Design review of a minibinder against a Rhodobacterales SH3 domain-containing protein

The target was an SH3 domain-containing protein from Rhodobacterales, represented by this sequence: MFRLLIFASAAILAATMAWAGEVRMVNSPGDGFLNLRSGPGSDFAIILPMNHGSLVEVLETKGNWRRVLHEESGATGWAYGKYLAPFEGGVPIKFVYSPGDGYLNLRTGPGTGFAIIRRMYNGDAVEIVERKGSWVRVYHQSGAEGWCSEKYLRN

The starting minibinder was: MKRRHRRLIKRFLTEEEREEFLRLYDSGASESEVLEEIAKLMDLKSNFKRFLKVRKIIRLIYKQER

The predicted pose of the binder on its target:
Amino acid sequence: MFRLLIFASAAILAATMAWAGEVRMVNSPGDGFLNLRSGPGSDFAIILPMNHGSLVEVLETKGNWRRVLHEESGATGWAYGKYLAPFEGGVPIKFVYSPGDGYLNLRTGPGTGFAIIRRMYNGDAVEIVERKGSWVRVYHQSGAEGWCSEKYLRN
Amino acid sequence: MKRRHRRLIKRFLTEEEREEFLRLYDSGASESEVLEEIAKLMDLKSNFKRFLKVRKIIRLIYKQER
Repeated sequence: MFRLLIFASAAILAATMAWAGEVRMVNSPGDGFLNLRSGPGSDFAIILPMNHGSLVEVLETKGNWRRVLHEESGATGWAYGKYLAPFEGGVPIKFVYSPGDGYLNLRTGPGTGFAIIRRMYNGDAVEIVERKGSWVRVYHQSGAEGWCSEKYLRN
Repeated sequence: MKRRHRRLIKRFLTEEEREEFLRLYDSGASESEVLEEIAKLMDLKSNFKRFLKVRKIIRLIYKQER
């Protein structure tokens, strides 16, 4: 009982607060990026935009800001910590839920006019890697990649 | 391979996965070939979240070094 509460508390702290040396992932699906800045504040110059899904190593914390090493560019700078999601516990996934048909088509593009690559079945896991309107590009548990309607994906 | 990338594979891959990755990488295998072989070492249905983490590391390495 007490150990489960400790684990839950530790997981919550890891999800909300980064520690030095931790690898985190940029989580900015709306904008598609998070700015890396010369200092801990929105008034500091932008060094570069870090793509959504890219990795950082946390070096230092100051308030809501994290000094990070951006793995893809090798650059060091400051980023707003709200948009740095936990990575060490794994990436977020969603599940196919199409109760009528029992499946969801994986397509070559974001729309019903694009060719079907394969079917994905209820309970199958996917990672969302890109969003375009109501359509998402996903990596399916079979190893296939493609586009599907987000309407039929649930937590 | 860059030191920071060696640190990532040591941190996130098992010894077996790291050995297989390095063997394939040093032999000139493509990203897709490496991912296929690493996926075989895992049961994707049971290990999908972990595979996605490892895949992100491998893709980063290929993007930055190849």

All structures and outcomes described here were computed predictions, and none was measured.

Step 1 introduced p.Lys53Met and p.Gln64Val, both in the binder's fourth helix. On this prediction, the pair would make binding far stronger. Lys53 had rested against target Phe87 and Gly90 and hydrogen-bonded to the backbone of target Glu88; Met53 lay against all of them without that bond. Val64 likewise gave up a hydrogen bond but stayed against target Glu72. Elsewhere, binder Lys49 gained a main-chain hydrogen bond with target Val91. Nonpolar packing may have suited these sites better than exposed hydrogen bonds, though neither mutation was tested alone. Both were carried forward, and this variant became the parent, the design on which further mutations were made.

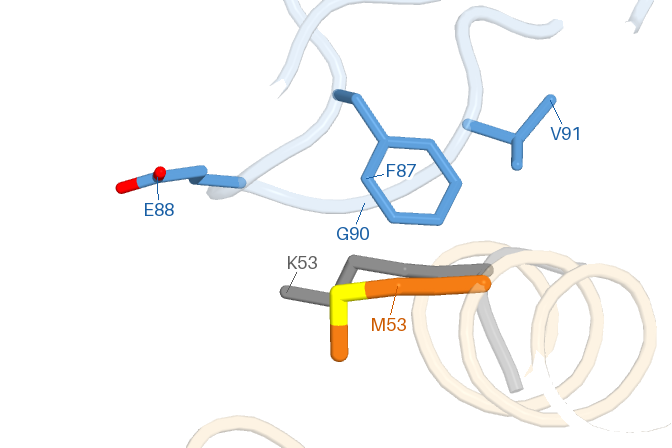
Binder p.Lys53Met beside target Phe87, Glu88, Gly90 and Val91, with the old side chain gray, the new one orange and target residues blue. Only one of the repeated predictions is pictured each time, with dashes for its possible hydrogen bonds; a bond that most other predictions lack is treated as absent in the text.

Step 2 grafted p.Phe48Ala and p.Lys49Gln onto the parent's fourth helix, which greatly loosened its predicted grip. The Phe48 ring had nestled among target Ile93, Ala125, Val126, Tyr139, His140 and Gln141, whereas alanine only grazed Ala125. Gln49 kept much the same neighbours as lysine, but binder Leu52 lost touch with target Val91 and Glu127. Emptying a largely hydrophobic site seemed the likelier cause of the loss.

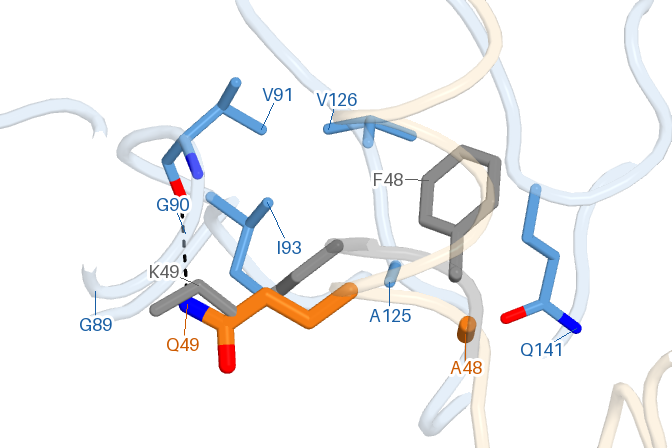
Binder p.Phe48Ala and p.Lys49Gln with target Gly90, Val91, Ile93, Ala125, Val126 and Gln141.

Step 3 combined p.Met53Ile and p.Lys63Arg in the fourth helix. The predicted outcome for engagement of the target was a large loss. Ile53 still met target Phe87 and Gly90 but no longer reached Glu88, and the main-chain bond between binder Lys49 and target Val91 disappeared. Arg63 preserved lysine's salt bridge to target Glu72. That cast suspicion on position 53, where a short, branched side chain may have fitted less well than flexible methionine.

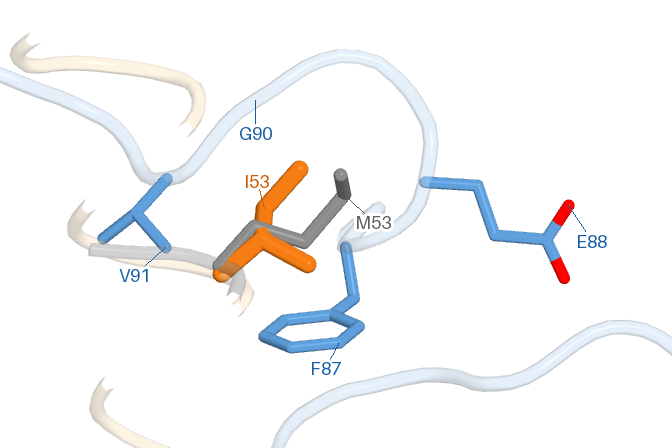
Binder p.Met53Ile with target Phe87, Glu88, Gly90 and Val91.

Step 4 paired p.Arg7Tyr, in the first helix, with p.Met53Val. The model suggested that they left affinity far lower than before. The variant could not be placed reliably on the target, so only the old contacts offered clues. Tyrosine lacked the charge for Arg7's salt bridge to target Glu57, and valine lacked methionine's reach across target Phe87, Glu88 and Gly90. Either could have mattered.

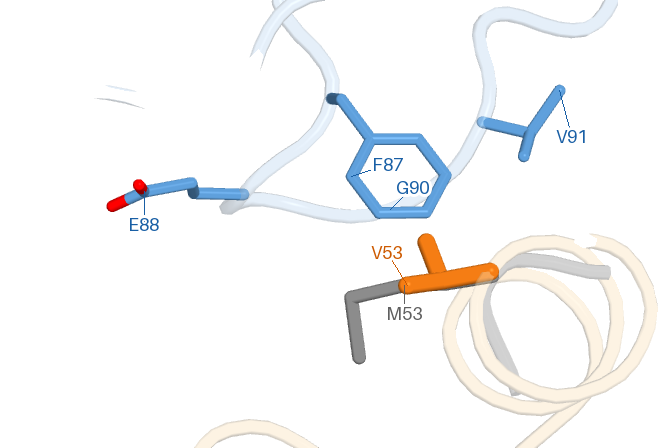
Binder p.Met53Val, laid onto the parent's pose, with target Phe87, Glu88, Gly90 and Val91.

In step 5, the variant carrying p.Ile57Tyr and p.Leu60His was predicted to lose much of its affinity. In the parent's fourth helix, Ile57 had touched target Phe87, and Leu60 had lain along target Glu71 and Glu72. No dependable bound structure emerged for the variant. Tyrosine may have been too bulky beside Phe87, or histidine a poor substitute for leucine against the carbon portions of the glutamates.

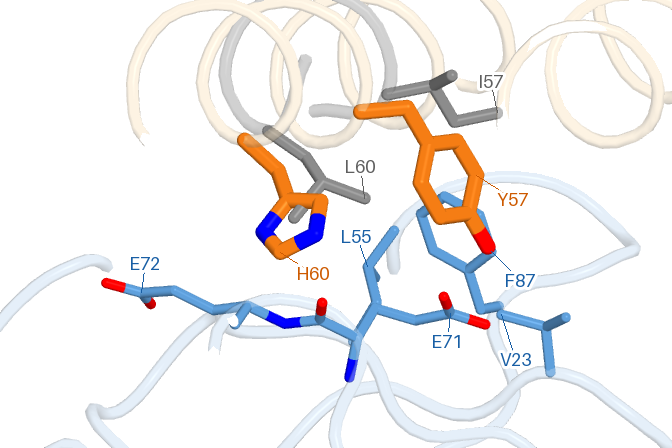
Binder p.Ile57Tyr and p.Leu60His, overlaid on the parent's pose, with target Val23, Leu55, Glu71, Glu72 and Phe87.

Step 6 made p.Phe12Val in the first helix and p.Asp43Gly in a loop. By this prediction, binding would be far weaker. Phe12 had leaned on target Val23 and Glu88, while valine found no lasting partner; position 43 had none before or after. The binder shifted, its Lys49 losing hold of target Gly90 and Val91 and its Lys56 losing a salt bridge to target Glu127. The ring may have helped to seat the binder, although glycine could also have loosened the loop.

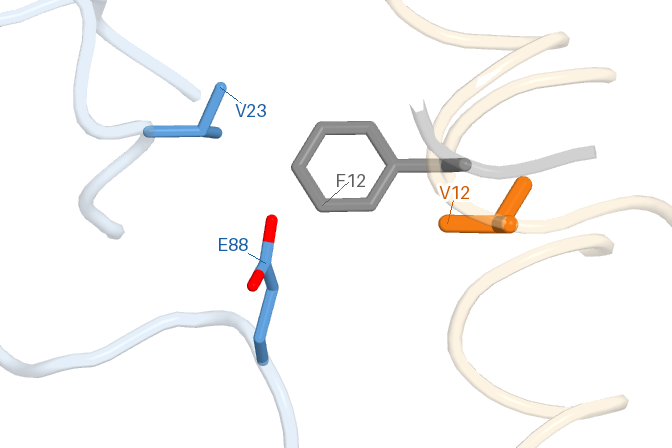
Binder p.Phe12Val with target Val23 and Glu88.

Step 7 added p.Arg4Met and p.Leu60Phe to the parent, and its modelled grip slackened sharply. Arg4, in the first helix, had held target Glu71 through a salt bridge and a hydrogen bond to its backbone, neither of which a methionine side chain could supply. Phenylalanine may also have crowded the spot Leu60 had occupied by target Glu71 and Glu72. The variant's placement was too uncertain to check either idea.

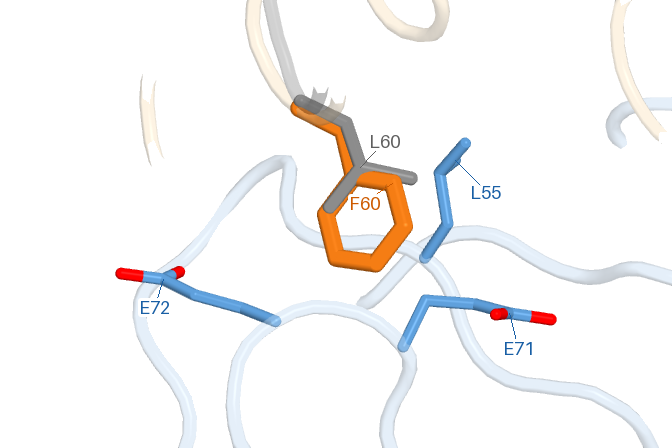
Binder p.Leu60Phe, laid onto the parent's pose, with target Leu55, Glu71 and Glu72.

Step 8 brought p.Phe51Val and p.Arg55Leu into the fourth helix. The computed result was a steep loss of engagement, with no trustworthy arrangement of the complex. Arg55 had lain against target Tyr139, which Phe51 had only brushed. Shortening both side chains probably uncovered that tyrosine, and leucine also removed a positive charge from the vicinity of target Glu145.

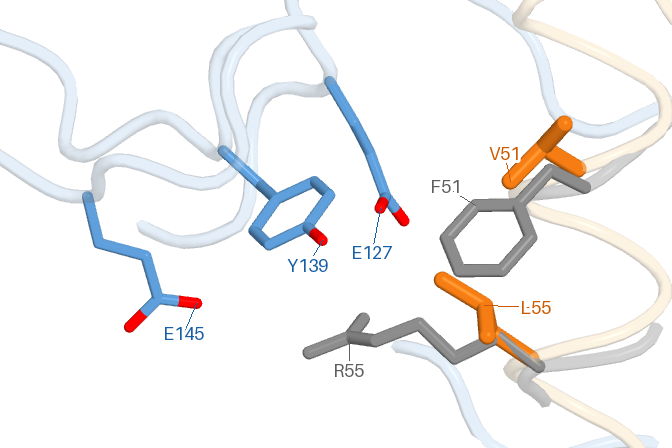
Binder p.Phe51Val and p.Arg55Leu, overlaid on the parent's pose, with target Glu127, Tyr139 and Glu145.

Step 9 tried p.Arg11Val and p.Val64Pro. The model put affinity far below the parent's and did not settle on a binding mode. Arg11, in the first helix, had formed a salt bridge with target Glu88 that valine could not replace. Proline, lacking a backbone amide hydrogen, may in addition have disturbed the end of the fourth helix, where Val64 had met target Glu72.

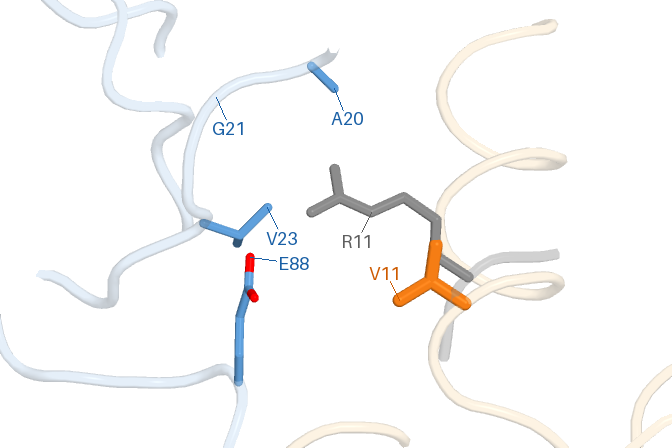
Binder p.Arg11Val, laid onto the parent's pose, with target Ala20, Gly21, Val23 and Glu88.

In step 10, the p.Arg11His and p.Val64Tyr variant was expected to lose affinity heavily. Its contacts could not be read with confidence. Histidine, shorter than arginine and mostly uncharged, was unlikely to maintain the salt bridge to target Glu88, and tyrosine added bulk near target Glu72. Together with step 9, this suggested a need for a long, positive side chain at binder position 11, but position 64 had changed both times.

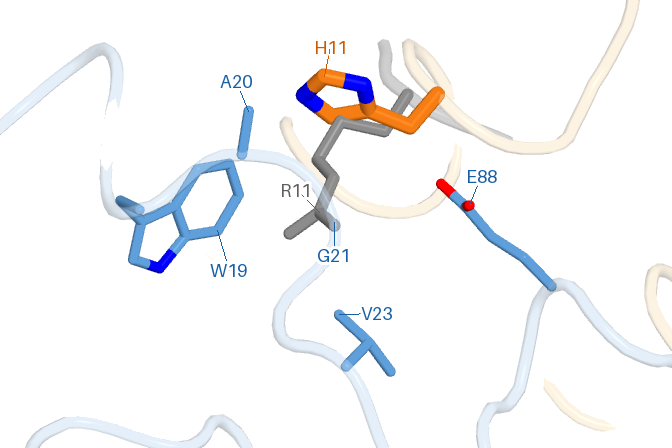
Binder p.Arg11His with target Trp19, Ala20, Gly21, Val23 and Glu88.

Step 11 introduced p.Lys49Ile and p.Leu60Lys. On this prediction, they would weaken binding greatly, and no clear pose was found. Lys49 had lain against target Gly90 and Ile93 with its backbone bonded to Val91, a close approach that branched isoleucine might have hindered. Lysine at position 60 offered a charge complementary to target Glu71 and Glu72, but any such attraction apparently fell short of offsetting what the pair cost, perhaps including leucine's packing.

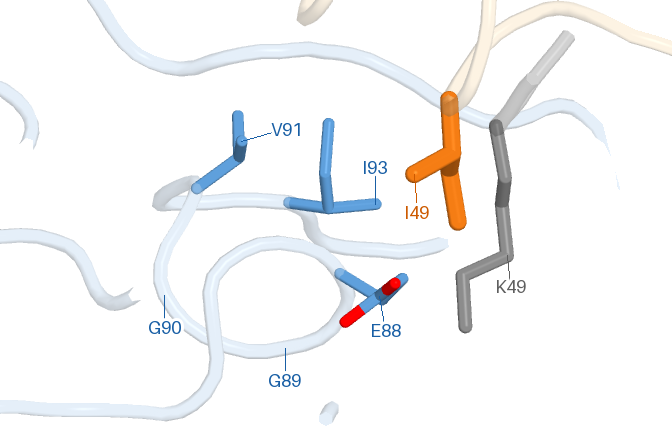
Binder p.Lys49Ile with target Glu88, Gly89, Gly90, Val91 and Ile93.

Step 12 placed p.Arg4Lys and p.Leu52Glu on the parent, which left its predicted grip much looser and its position unresolved. Lysine kept the charge that Arg4 had presented to target Glu71, though with less reach. Leu52 had sat among target Val91, Glu127 and Tyr139, so glutamate there would have put a negative charge in a partly nonpolar site beside another acid. That looked the more damaging change, but the two were not separated.

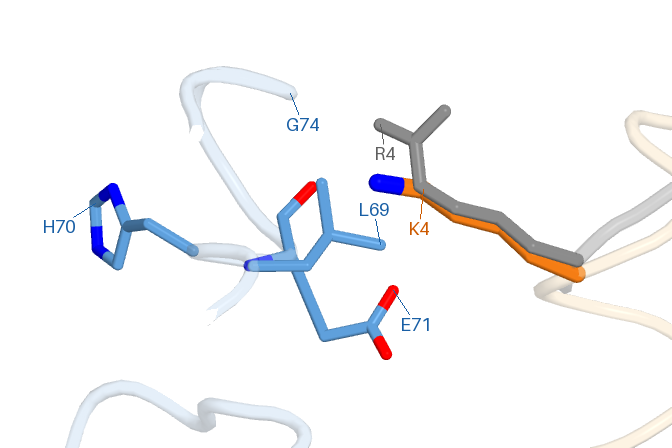
Binder p.Arg4Lys, overlaid on the parent's pose, with target Leu69, His70, Glu71 and Gly74.

Step 13 combined p.Phe51Glu and p.Lys56Val. The modelled outcome for engagement was a large loss, without a credible bound structure. From the fourth helix, Lys56 had stretched past target Met25, Leu55, Phe87 and Val91 and paired with Glu127. Valine had neither the length nor a polar tip for that role. Glu51 also replaced a ring near target Tyr139 with a charge that this acidic surface may have repelled.

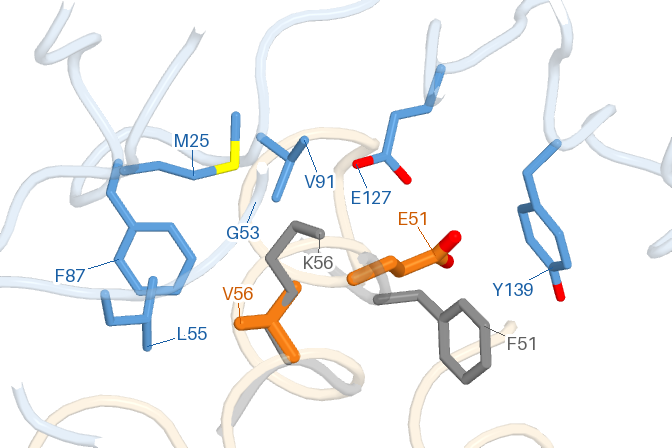
Binder p.Phe51Glu and p.Lys56Val, laid onto the parent's pose, with target Met25, Leu55, Phe87, Val91, Glu127 and Tyr139.

Step 14 paired p.Arg4Lys with p.Phe48Val. The model indicated much lower affinity and left the binding geometry in doubt. Valine, though hydrophobic, was probably too small to fill the space Phe48 had occupied between target Ile93, Ala125 and Tyr139. However, p.Arg4Lys had now appeared in two large losses, so a poorer hold on target Glu71 could not be excluded.

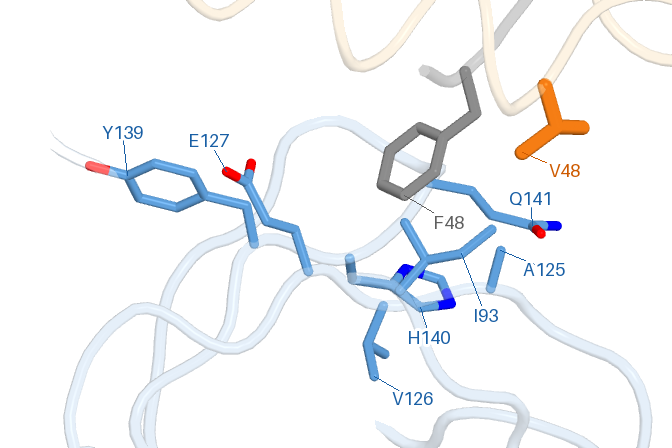
Binder p.Phe48Val with target Ile93, Ala125, Val126, Tyr139, His140 and Gln141.

In step 15, the variant with p.Leu44Val and p.Lys56His, both in the fourth helix, was predicted to gain affinity. His56 stayed against target Met25 and Phe87, let go of Leu55 and Val91, exchanged lysine's salt bridge with Glu127 for a hydrogen bond, and bonded to the backbone of target Gly53. Val44 just skimmed target Gln141, where leucine had made no stable contact. Binder Arg4 and Leu8 also settled against target Glu71, and binder Phe51 against target Tyr139. A ring able both to pack and to hydrogen-bond plausibly suited the mixed site around position 56, though Val44 may have contributed. Both mutations were kept in the new parent.

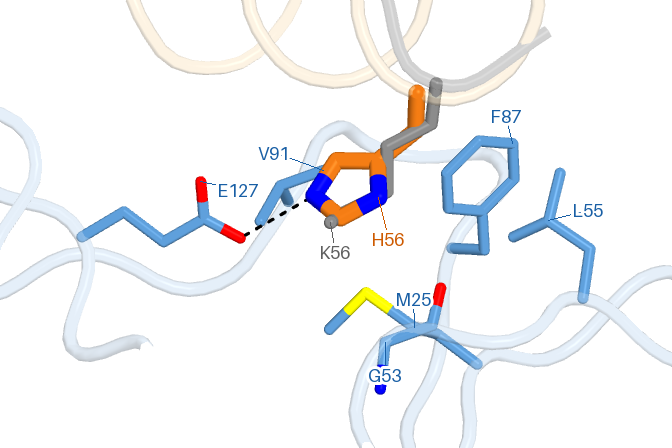
Binder p.Lys56His with target Met25, Gly53, Leu55, Phe87, Val91 and Glu127.

Step 16 made p.Phe51His and p.Lys63Val. As predicted here, binding would be weaker than in the new parent. His51 hydrogen-bonded to target Tyr139 in place of phenylalanine's packing, and Val63 still touched target Glu72 but could not keep the salt bridge. Binder Arg4 also lost its packing against target Glu71. Either the missing charge pair or the altered ring contact could have explained the decline.

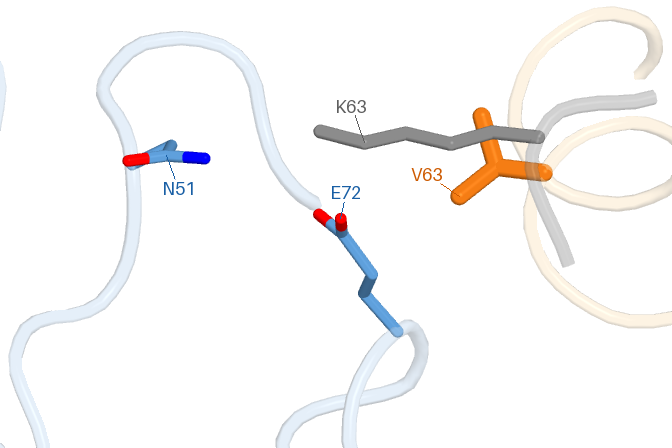
Binder p.Lys63Val with target Asn51 and Glu72.

Step 17 grafted p.Lys49Trp and p.Lys63Arg onto the parent and severely loosened its computed grip. The structure was too uncertain to yield new contacts. Tryptophan may have been too large where Lys49 had approached target Gly90, Val91 and Ile93. Arg63 had kept the salt bridge to target Glu72 in step 3, but that variant had also fared badly, so arginine could not be assumed harmless.

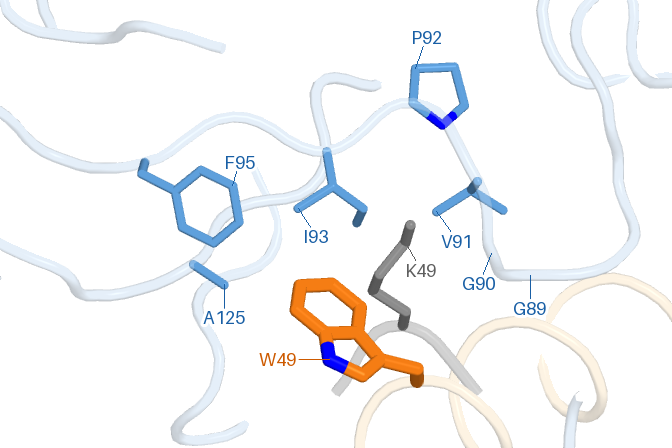
Binder p.Lys49Trp with target Gly89, Gly90, Val91, Pro92, Ile93, Phe95 and Ala125.

Step 18 tested p.Phe48Tyr and p.Met53Glu. The predicted effect on engagement was a heavy loss. Of phenylalanine's target neighbours, Tyr48 retained only Ile93, and binder Lys49 came away from target Gly90, Val91 and Ile93. Glu53 remained against target Phe87 and Glu88 and bonded to the latter's backbone, but brought like charges close together. A poorly accommodated hydroxyl and charge repulsion were both plausible causes.

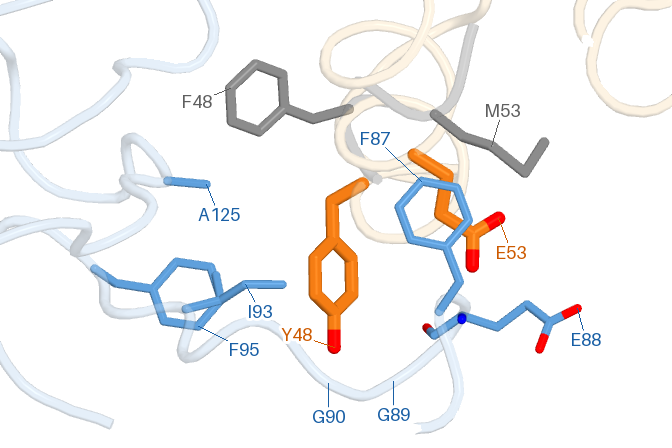
Binder p.Phe48Tyr and p.Met53Glu with target Phe87, Glu88, Gly90, Ile93, Phe95 and Ala125.

Step 19 introduced p.Lys49Ala and p.Leu52Met. The model suggested that they left affinity about where it was. Ala49 preserved the contacts with target Gly90 and Ile93 and the main-chain bond with Val91, implying that lysine's charge was dispensable here. Met52 took leucine's place among target Val91, Glu127 and Tyr139. Binder Met53 gained contact with target Gly89 and Gly90, while binder Phe51 slipped from target Tyr139. Neither mutation was carried forward.

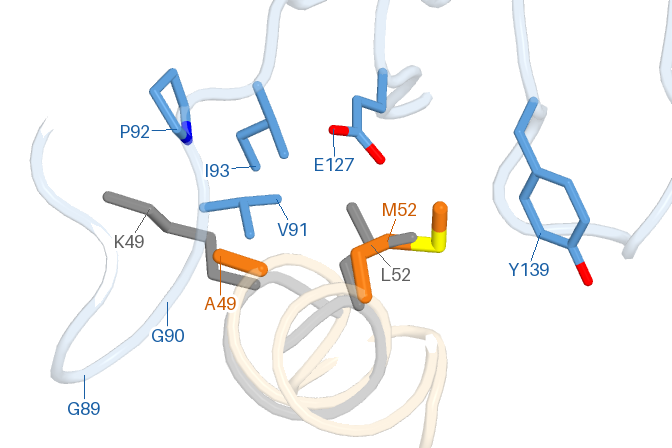
Binder p.Lys49Ala and p.Leu52Met with target Gly90, Val91, Ile93, Glu127 and Tyr139.

The best design overall came from step 15 and carried p.Leu44Val, p.Lys53Met, p.Lys56His and p.Gln64Val. It was predicted to bind far better than the starting design, with a confidently modelled interface. Its sequence was: MKRRHRRLIKRFLTEEEREEFLRLYDSGASESEVLEEIAKLMDVKSNFKRFLMVRHIIRLIYKVER

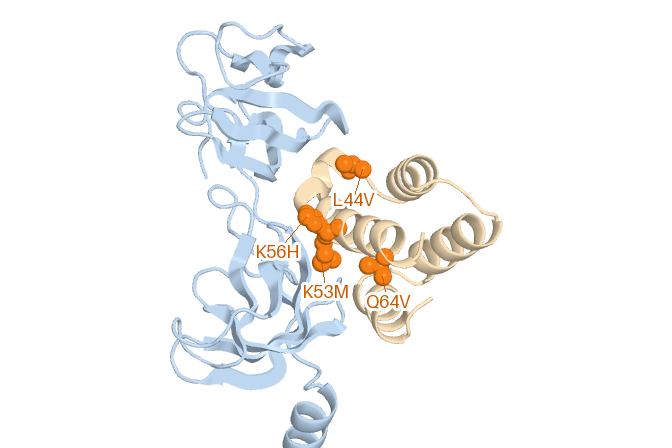
The whole final complex, with the target pale blue, the binder pale orange and the side chains that differ from the start as orange spheres.

Taken together, the predictions favored a binder whose fourth helix laid closely fitting nonpolar side chains on the target: Phe48 in the site around target Ile93, Ala125 and Tyr139, leucine or methionine at 52, Met53 and Ile57 against target Phe87, and Leu60 and Val64 beside target Glu72. At position 56 they favored histidine, which combined packing with hydrogen bonds to target Gly53 and Glu127. Around that core, binder Arg4, Arg7, Arg11, Arg55 and Lys63 met target Glu71, Glu57, Glu88, Glu145 and Glu72, respectively, while binder Phe12 and Phe51 covered target Val23 and Tyr139. Position 49 appeared to work mainly through its backbone and accepted lysine or alanine.

Because every step changed two residues, the warnings for single positions remained inferences. The predictions weighed against shrinking or hydroxylating binder Phe48, putting isoleucine or tryptophan at 49, using short branched residues at 53 or 56, and adding rings at 57 or 60. More broadly, on this glutamate-rich surface they favored keeping the binder's surrounding salt bridges and keeping acids out of positions 51, 52 and 53.